# A nanobody against a Pseudomonas ABM domain protein

The surface this nanobody covers on its target, an ABM domain-containing protein from Pseudomonas, runs from the end of a helix through a loop and into a strand, and takes in both chain termini. It offers exposed backbone, two lysines and a patch of leucines.

Target: MLKLAINTIELQAQMDDDLHMEILSLLNRIKRISPHCVKYNLTPNTSSDGWIIKFTWLDTASMRNHFSSESLQALLTLLVSRCSKLYFEETFSTLE

Starting nanobody: QVQLQESGGGLVQAGGSLRLSCAASGIIIRIHEMAWYRQTPGKQRERIAIITSGGGTAYVDSVKGRFTISRDDAKNTMYLQMNSLIPEDTAVYYCNLEDDSGNYKESFWGRGTQVTVSS

Numbering is sequential along each chain. All structures and outcomes here are computed predictions, with no experimental check.

At the outset, CDR1 pairs with the target's Lys31, CDR2 lies across its Pro35, Val38 and Leu58, and CDR3 meets its Lys39 and Asn41. The framework covers the termini. Each round is compared with the parent sequence, the best design up to that point.

## The helix end and the strand

Round 1 combines Glu33→Asp in CDR1 with Gly54→Arg in CDR2, and ranks far lower. Glu33 forms a salt bridge with the target's Lys31, which Gly54 just grazes. Aspartate shortens the acid's reach and arginine brings like charge near the lysine. Either could matter, but the variant has no reliable pose to inspect.

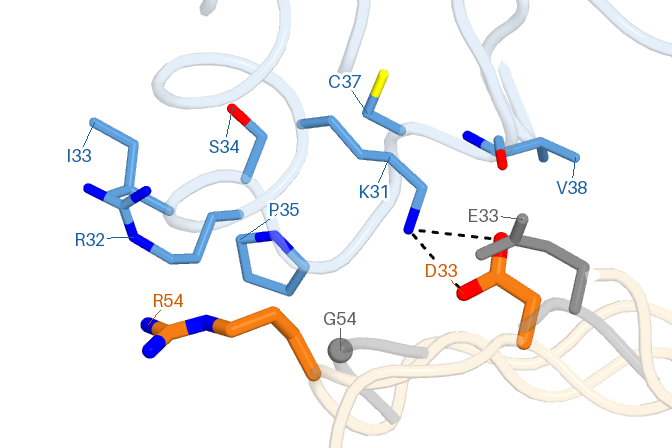
Glu33→Asp/Gly54→Arg near the target's Lys31, Pro35 and Val38, with old side chains gray, new ones orange and target residues blue. Each close-up shows one of several predicted models, with close polar atoms joined by dashes; the text goes by what most predictions agree on, which may be fewer bonds.

Ser53→Asn/Asn103→Gln, in round 2, is predicted to be harmful. CDR2's Ser53 hydrogen-bonds to the target's Lys31, while CDR3's Asn103 has no stable partner. Both replacements are longer, and without a trustworthy model of the complex neither can be singled out.

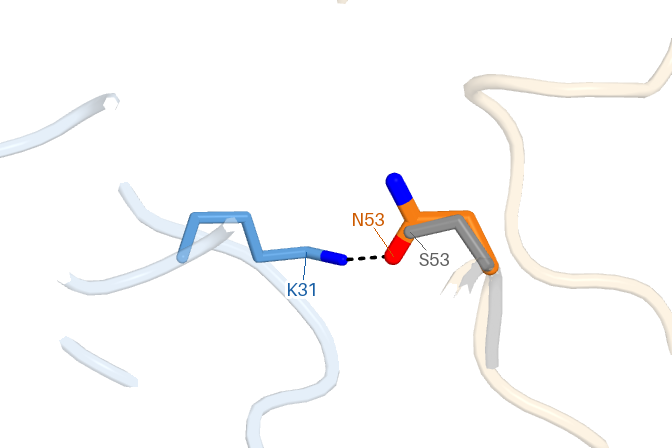
Ser53→Asn beside the target's Lys31.

Round 3 tries Asn103→Gly alone, and is predicted to be neutral. Neither residue holds a steady contact, so there is little to lose here. Elsewhere, the binder's Ile31 gains a backbone hydrogen bond to the target's Lys31, and its Tyr37 stops packing against the target's Glu96.

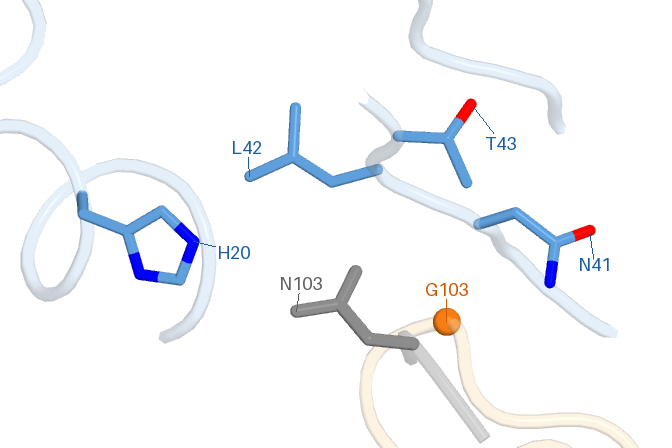
Asn103→Gly with the target's Asn41, Leu42 and Thr43.

Round 4 brings Gly54→Leu/Asp100→Gln/Lys105→Thr, a predicted gain that becomes the parent sequence. Leu54 gives CDR2 a nonpolar surface against the target's Ile33, Ser34 and Pro35. In CDR3, Gln100 trades aspartate's Lys39 salt bridge and Asn41 hydrogen bond for packing and a hydrogen bond at Tyr40. Thr105 brushes Asn41, and Asn103 now bonds to the target's Leu42 backbone. CDR2 loses hydrogen bonds from Ser53 and Gly56, but the new contacts apparently outweigh them.

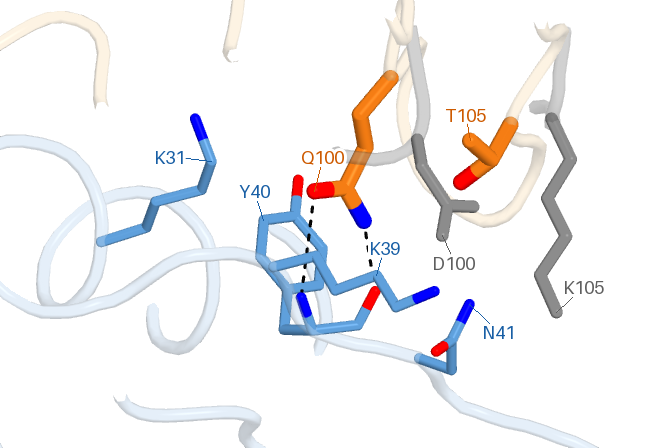
Asp100→Gln/Lys105→Thr near the target's Lys39, Tyr40 and Asn41, with the old binder laid onto the new pose.

## The leucine patch and its surroundings

In round 5, Thr52→Ile/Gly102→Leu is predicted to diminish binding sharply, and no dependable pose emerges. CDR2's Thr52 hydrogen-bonds to the target's Pro35 backbone while nestling against Val38 and Leu58. Isoleucine lacks the hydroxyl for that double role, though added bulk at CDR3's Gly102, near the target's Tyr40, could also be responsible.

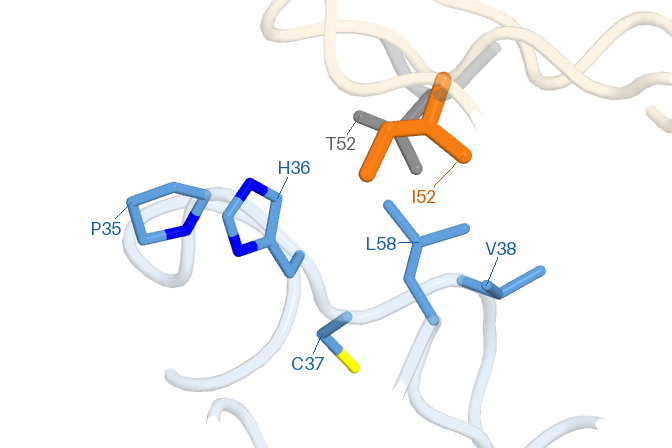
Thr52→Ile among the target's Pro35, Val38 and Leu58.

Ile50→Asp ranks far lower in round 6. This CDR2 isoleucine rests against the target's Leu2, Val38 and Leu58. Burying a carboxylate among such side chains is costly, which probably explains why the variant cannot be placed with confidence.

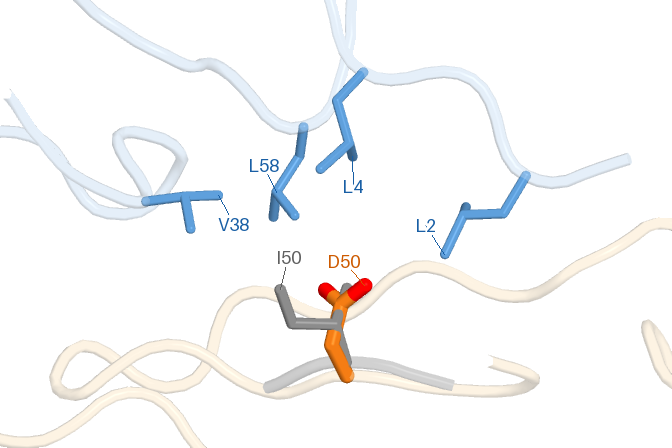
Ile50→Asp, laid onto the earlier pose, with the target's Leu2, Val38 and Leu58.

Round 7, Gly56→Ala/Asn103→Ser, is predicted to be harmless but no help, so the parent sequence stays. Alanine's methyl turns a glancing CDR2 contact into packing against the target's His36. Ser103, like asparagine, lies against the target's Leu24 and Leu42, and bonds to Leu42 main chain to main chain. The binder's Arg47 and Thr105 gain contacts while Leu54 and Gln100 lose some, plausibly an even trade.

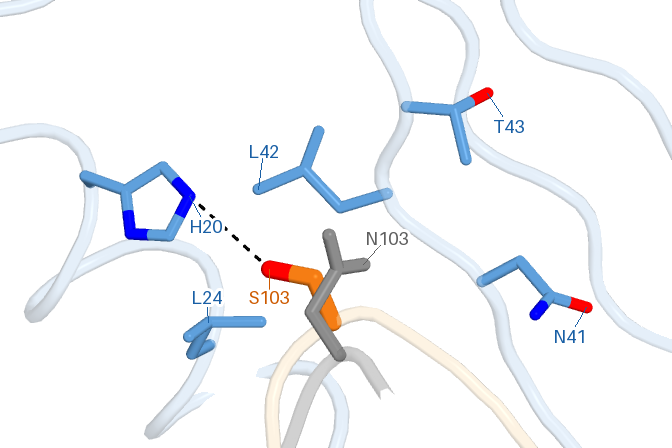
Asn103→Ser beside the target's Leu24 and Leu42.

With Thr52→Arg/Tyr59→Asp, both in CDR2, round 8 gives a large predicted loss. Tyr59 only skims the target's Leu2, so suspicion falls on the long, charged arginine in threonine's niche by Pro35, Val38 and Leu58. With two mutations and no credible pose, that remains a guess.

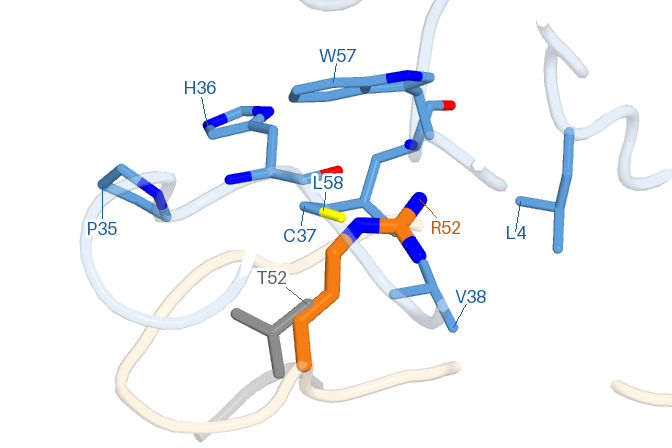
Thr52→Arg, laid onto the earlier pose, near the target's Pro35, Val38 and Leu58.

## The loop around Pro35

Round 9 makes Leu54→Ser, which is predicted to be deleterious. Serine still meets the target's Pro35 but no longer reaches Ile33 or Ser34, suggesting that leucine's larger nonpolar surface is useful.

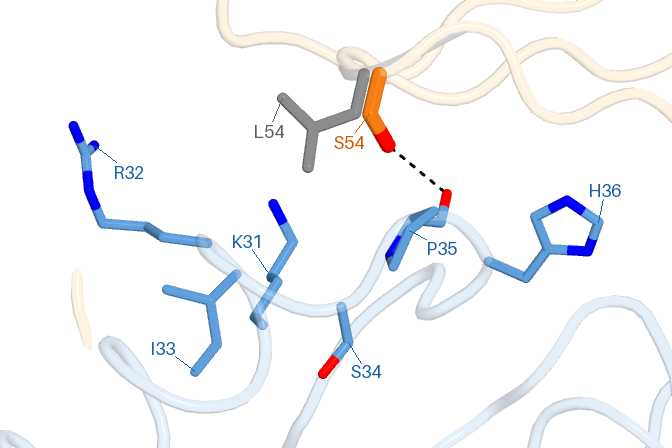
Leu54→Ser against the target's Ile33, Ser34 and Pro35.

Leu54→Ile, in round 10, also ranks lower. Isoleucine touches the same three target residues as leucine, and the binder's Gly56 even regains its backbone hydrogen bond with Pro35. The contacts do not explain the result; branching close to the backbone may suit this turn less well.

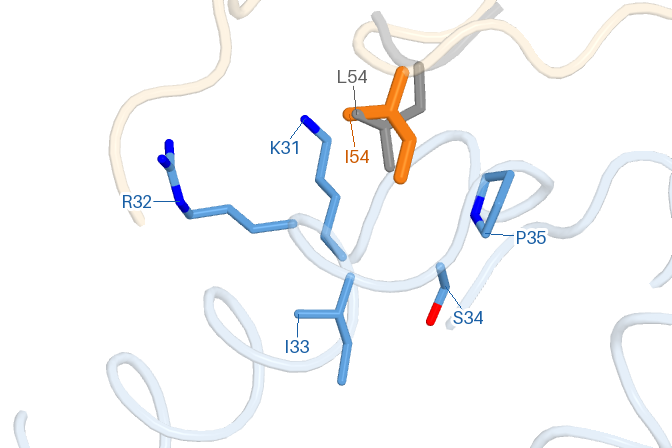
Leu54→Ile against the target's Ile33, Ser34 and Pro35.

Round 11 tests Leu54→Ile/Gly102→Glu and is predicted to be very harmful, leaving the binding mode uncertain. Since Ile54 alone costs less, the extra damage points to Glu102. The spot beside the target's Tyr40 may lack room for a side chain, or CDR3 may need glycine's flexibility.

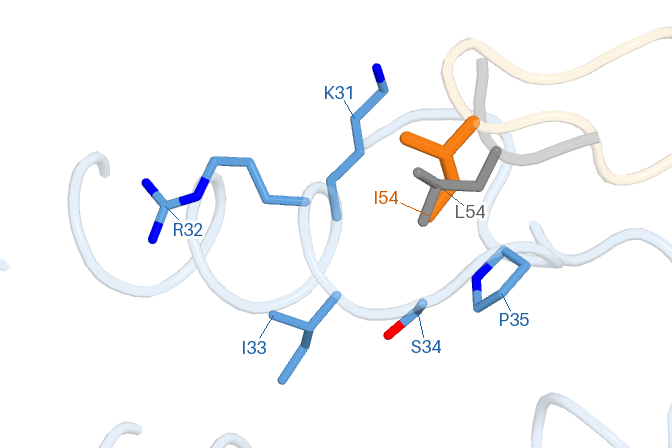
Leu54→Ile near the target's Lys31, Ile33 and Pro35.

## The strand edge and the flanking loops

Gly56→Ala/Asn103→Gly is predicted to boost binding in round 12, and both mutations enter the parent sequence. Ala56 packs against the target's Pro35 and His36, although Leu54 and Ala58 lose some packing. Gly103 gives up asparagine's leucine contacts but hydrogen-bonds through its backbone to the target's Asn41 and Leu42, and Tyr104 settles against Thr43. Only glycine in place of serine separates this from round 7, so glycine probably helps CDR3 fit the strand. Its neutrality in round 3 suggests that the benefit depends on the surrounding sequence.

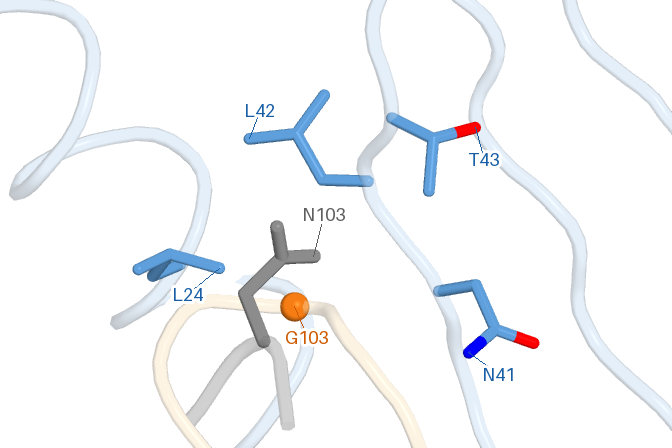
Asn103→Gly alongside the target's Asn41, Leu42 and Thr43.

Round 13, Ile31→Tyr in CDR1, ranks higher and is carried forward. Both residues make only marginal contact with the target's Lys31, and the framework's Arg47 loses a contact with the target's Glu96. Nothing in these contacts accounts for the gain.

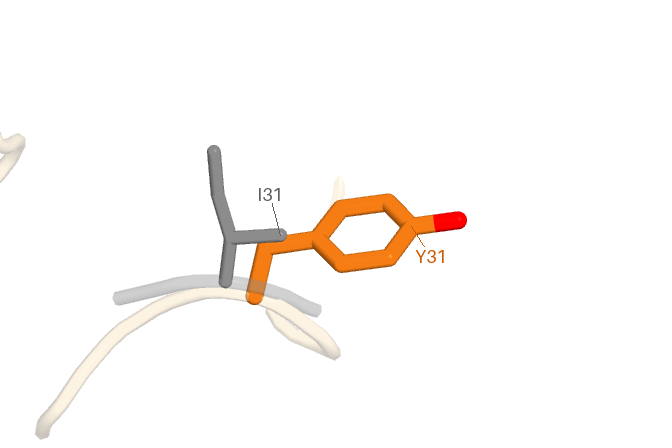
Ile31→Tyr, with no target residue close enough to be drawn.

For round 14, Glu33→Asp/Leu54→Val/Gly103→Leu brings a steep predicted loss. It shortens the acid paired with the target's Lys31, shrinks the side chain over Pro35 and adds bulk where CDR3 follows Leu42. No convincing pose remains, and the three effects cannot be separated.

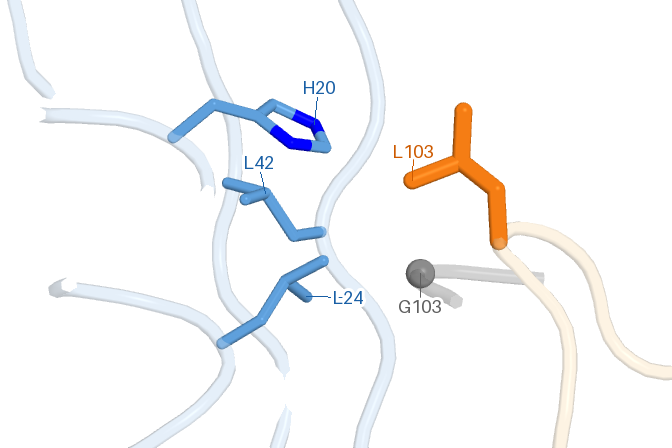
Gly103→Leu, laid onto the earlier pose, near the target's His20, Leu24 and Leu42.

## The surface around Val38

Ile50→Phe, in round 15, is predicted to be strongly deleterious. Ile50 fits against the target's Leu2 and Val38, whereas the phenylalanine variant has no well-defined placement. The ring is nonpolar but probably too large, so with round 6 this suggests the site selects for shape as well as hydrophobicity.

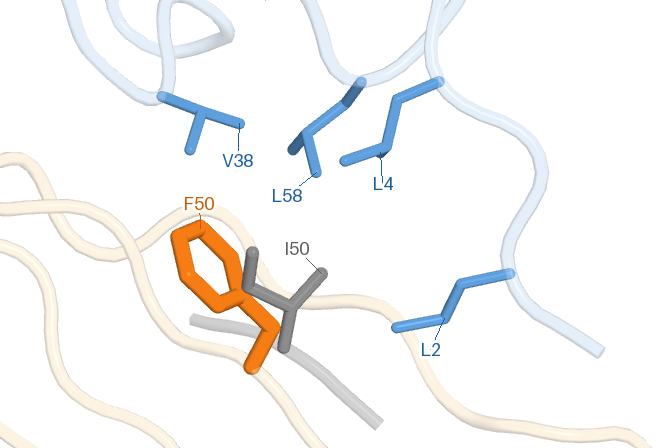
Ile50→Phe, laid onto the earlier pose, among the target's Leu2, Leu4, Val38 and Leu58.

Round 16 pairs Ile28→Thr/Glu33→Ala in CDR1, and is predicted to be beneficial, so both are kept. Position 28 has no steady target contact before or after. Ala33 gives up the salt bridge to the target's Lys31 and only grazes Val38, while the binder's Tyr31 gains a backbone hydrogen bond to Lys31 and Thr52 packs against His36. The smaller residue may let the loops settle closer, though neither mutation is tested alone.

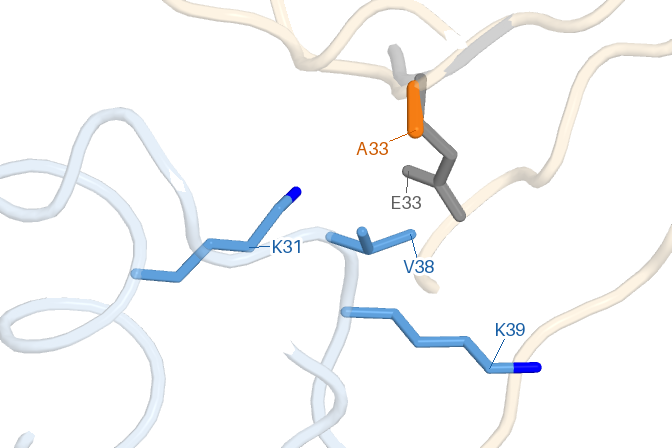
Glu33→Ala near the target's Lys31, Val38 and Lys39.

## What this target wants

The best design is that of round 16, which ranks far higher than the start and has a confidently predicted interface. It carries Ile28→Thr/Ile31→Tyr/Glu33→Ala/Gly54→Leu/Gly56→Ala/Asp100→Gln/Asn103→Gly/Lys105→Thr.

Final nanobody: QVQLQESGGGLVQAGGSLRLSCAASGITIRYHAMAWYRQTPGKQRERIAIITSLGATAYVDSVKGRFTISRDDAKNTMYLQMNSLIPEDTAVYYCNLEDQSGGYTESFWGRGTQVTVSS

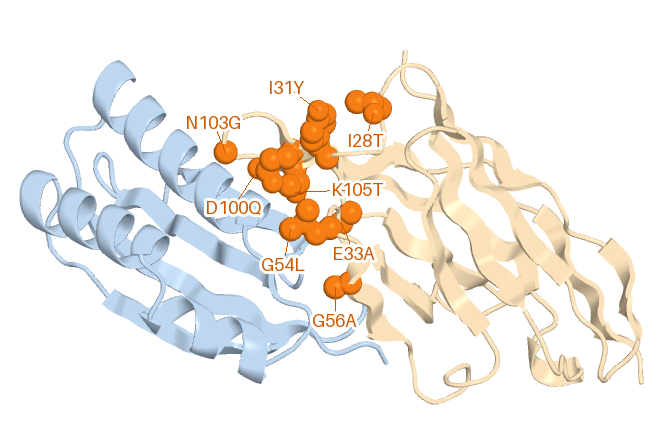
The final complex, target pale blue and binder pale orange, with side chains that differ from the start as orange spheres.

The predictions favor a snug, uncharged CDR2: aliphatic Ile50 against the target's Leu2 and Val38, small hydroxyl-bearing Thr52 at the Pro35 backbone, and Leu54 and Ala56 over that loop. The framework's Tyr37, Arg47 and Val60 cover the termini, though they are never varied.

Along the target's strand, they favor backbone hydrogen bonds from a CDR3 with Gln100 and glycines at 102 and 103. The binder's Glu98 pairs with the target's Lys39, and Thr105 bonds to Asn41. In CDR1, Tyr31 is preferred to isoleucine, and the salt bridge from position 33 appears dispensable.

The clearest things to avoid are an acid or an aromatic ring at binder position 50, and serine or isoleucine at 54. Larger residues at 52 or 102 and aspartate at 33 also look unfavorable, although they appear only alongside other mutations.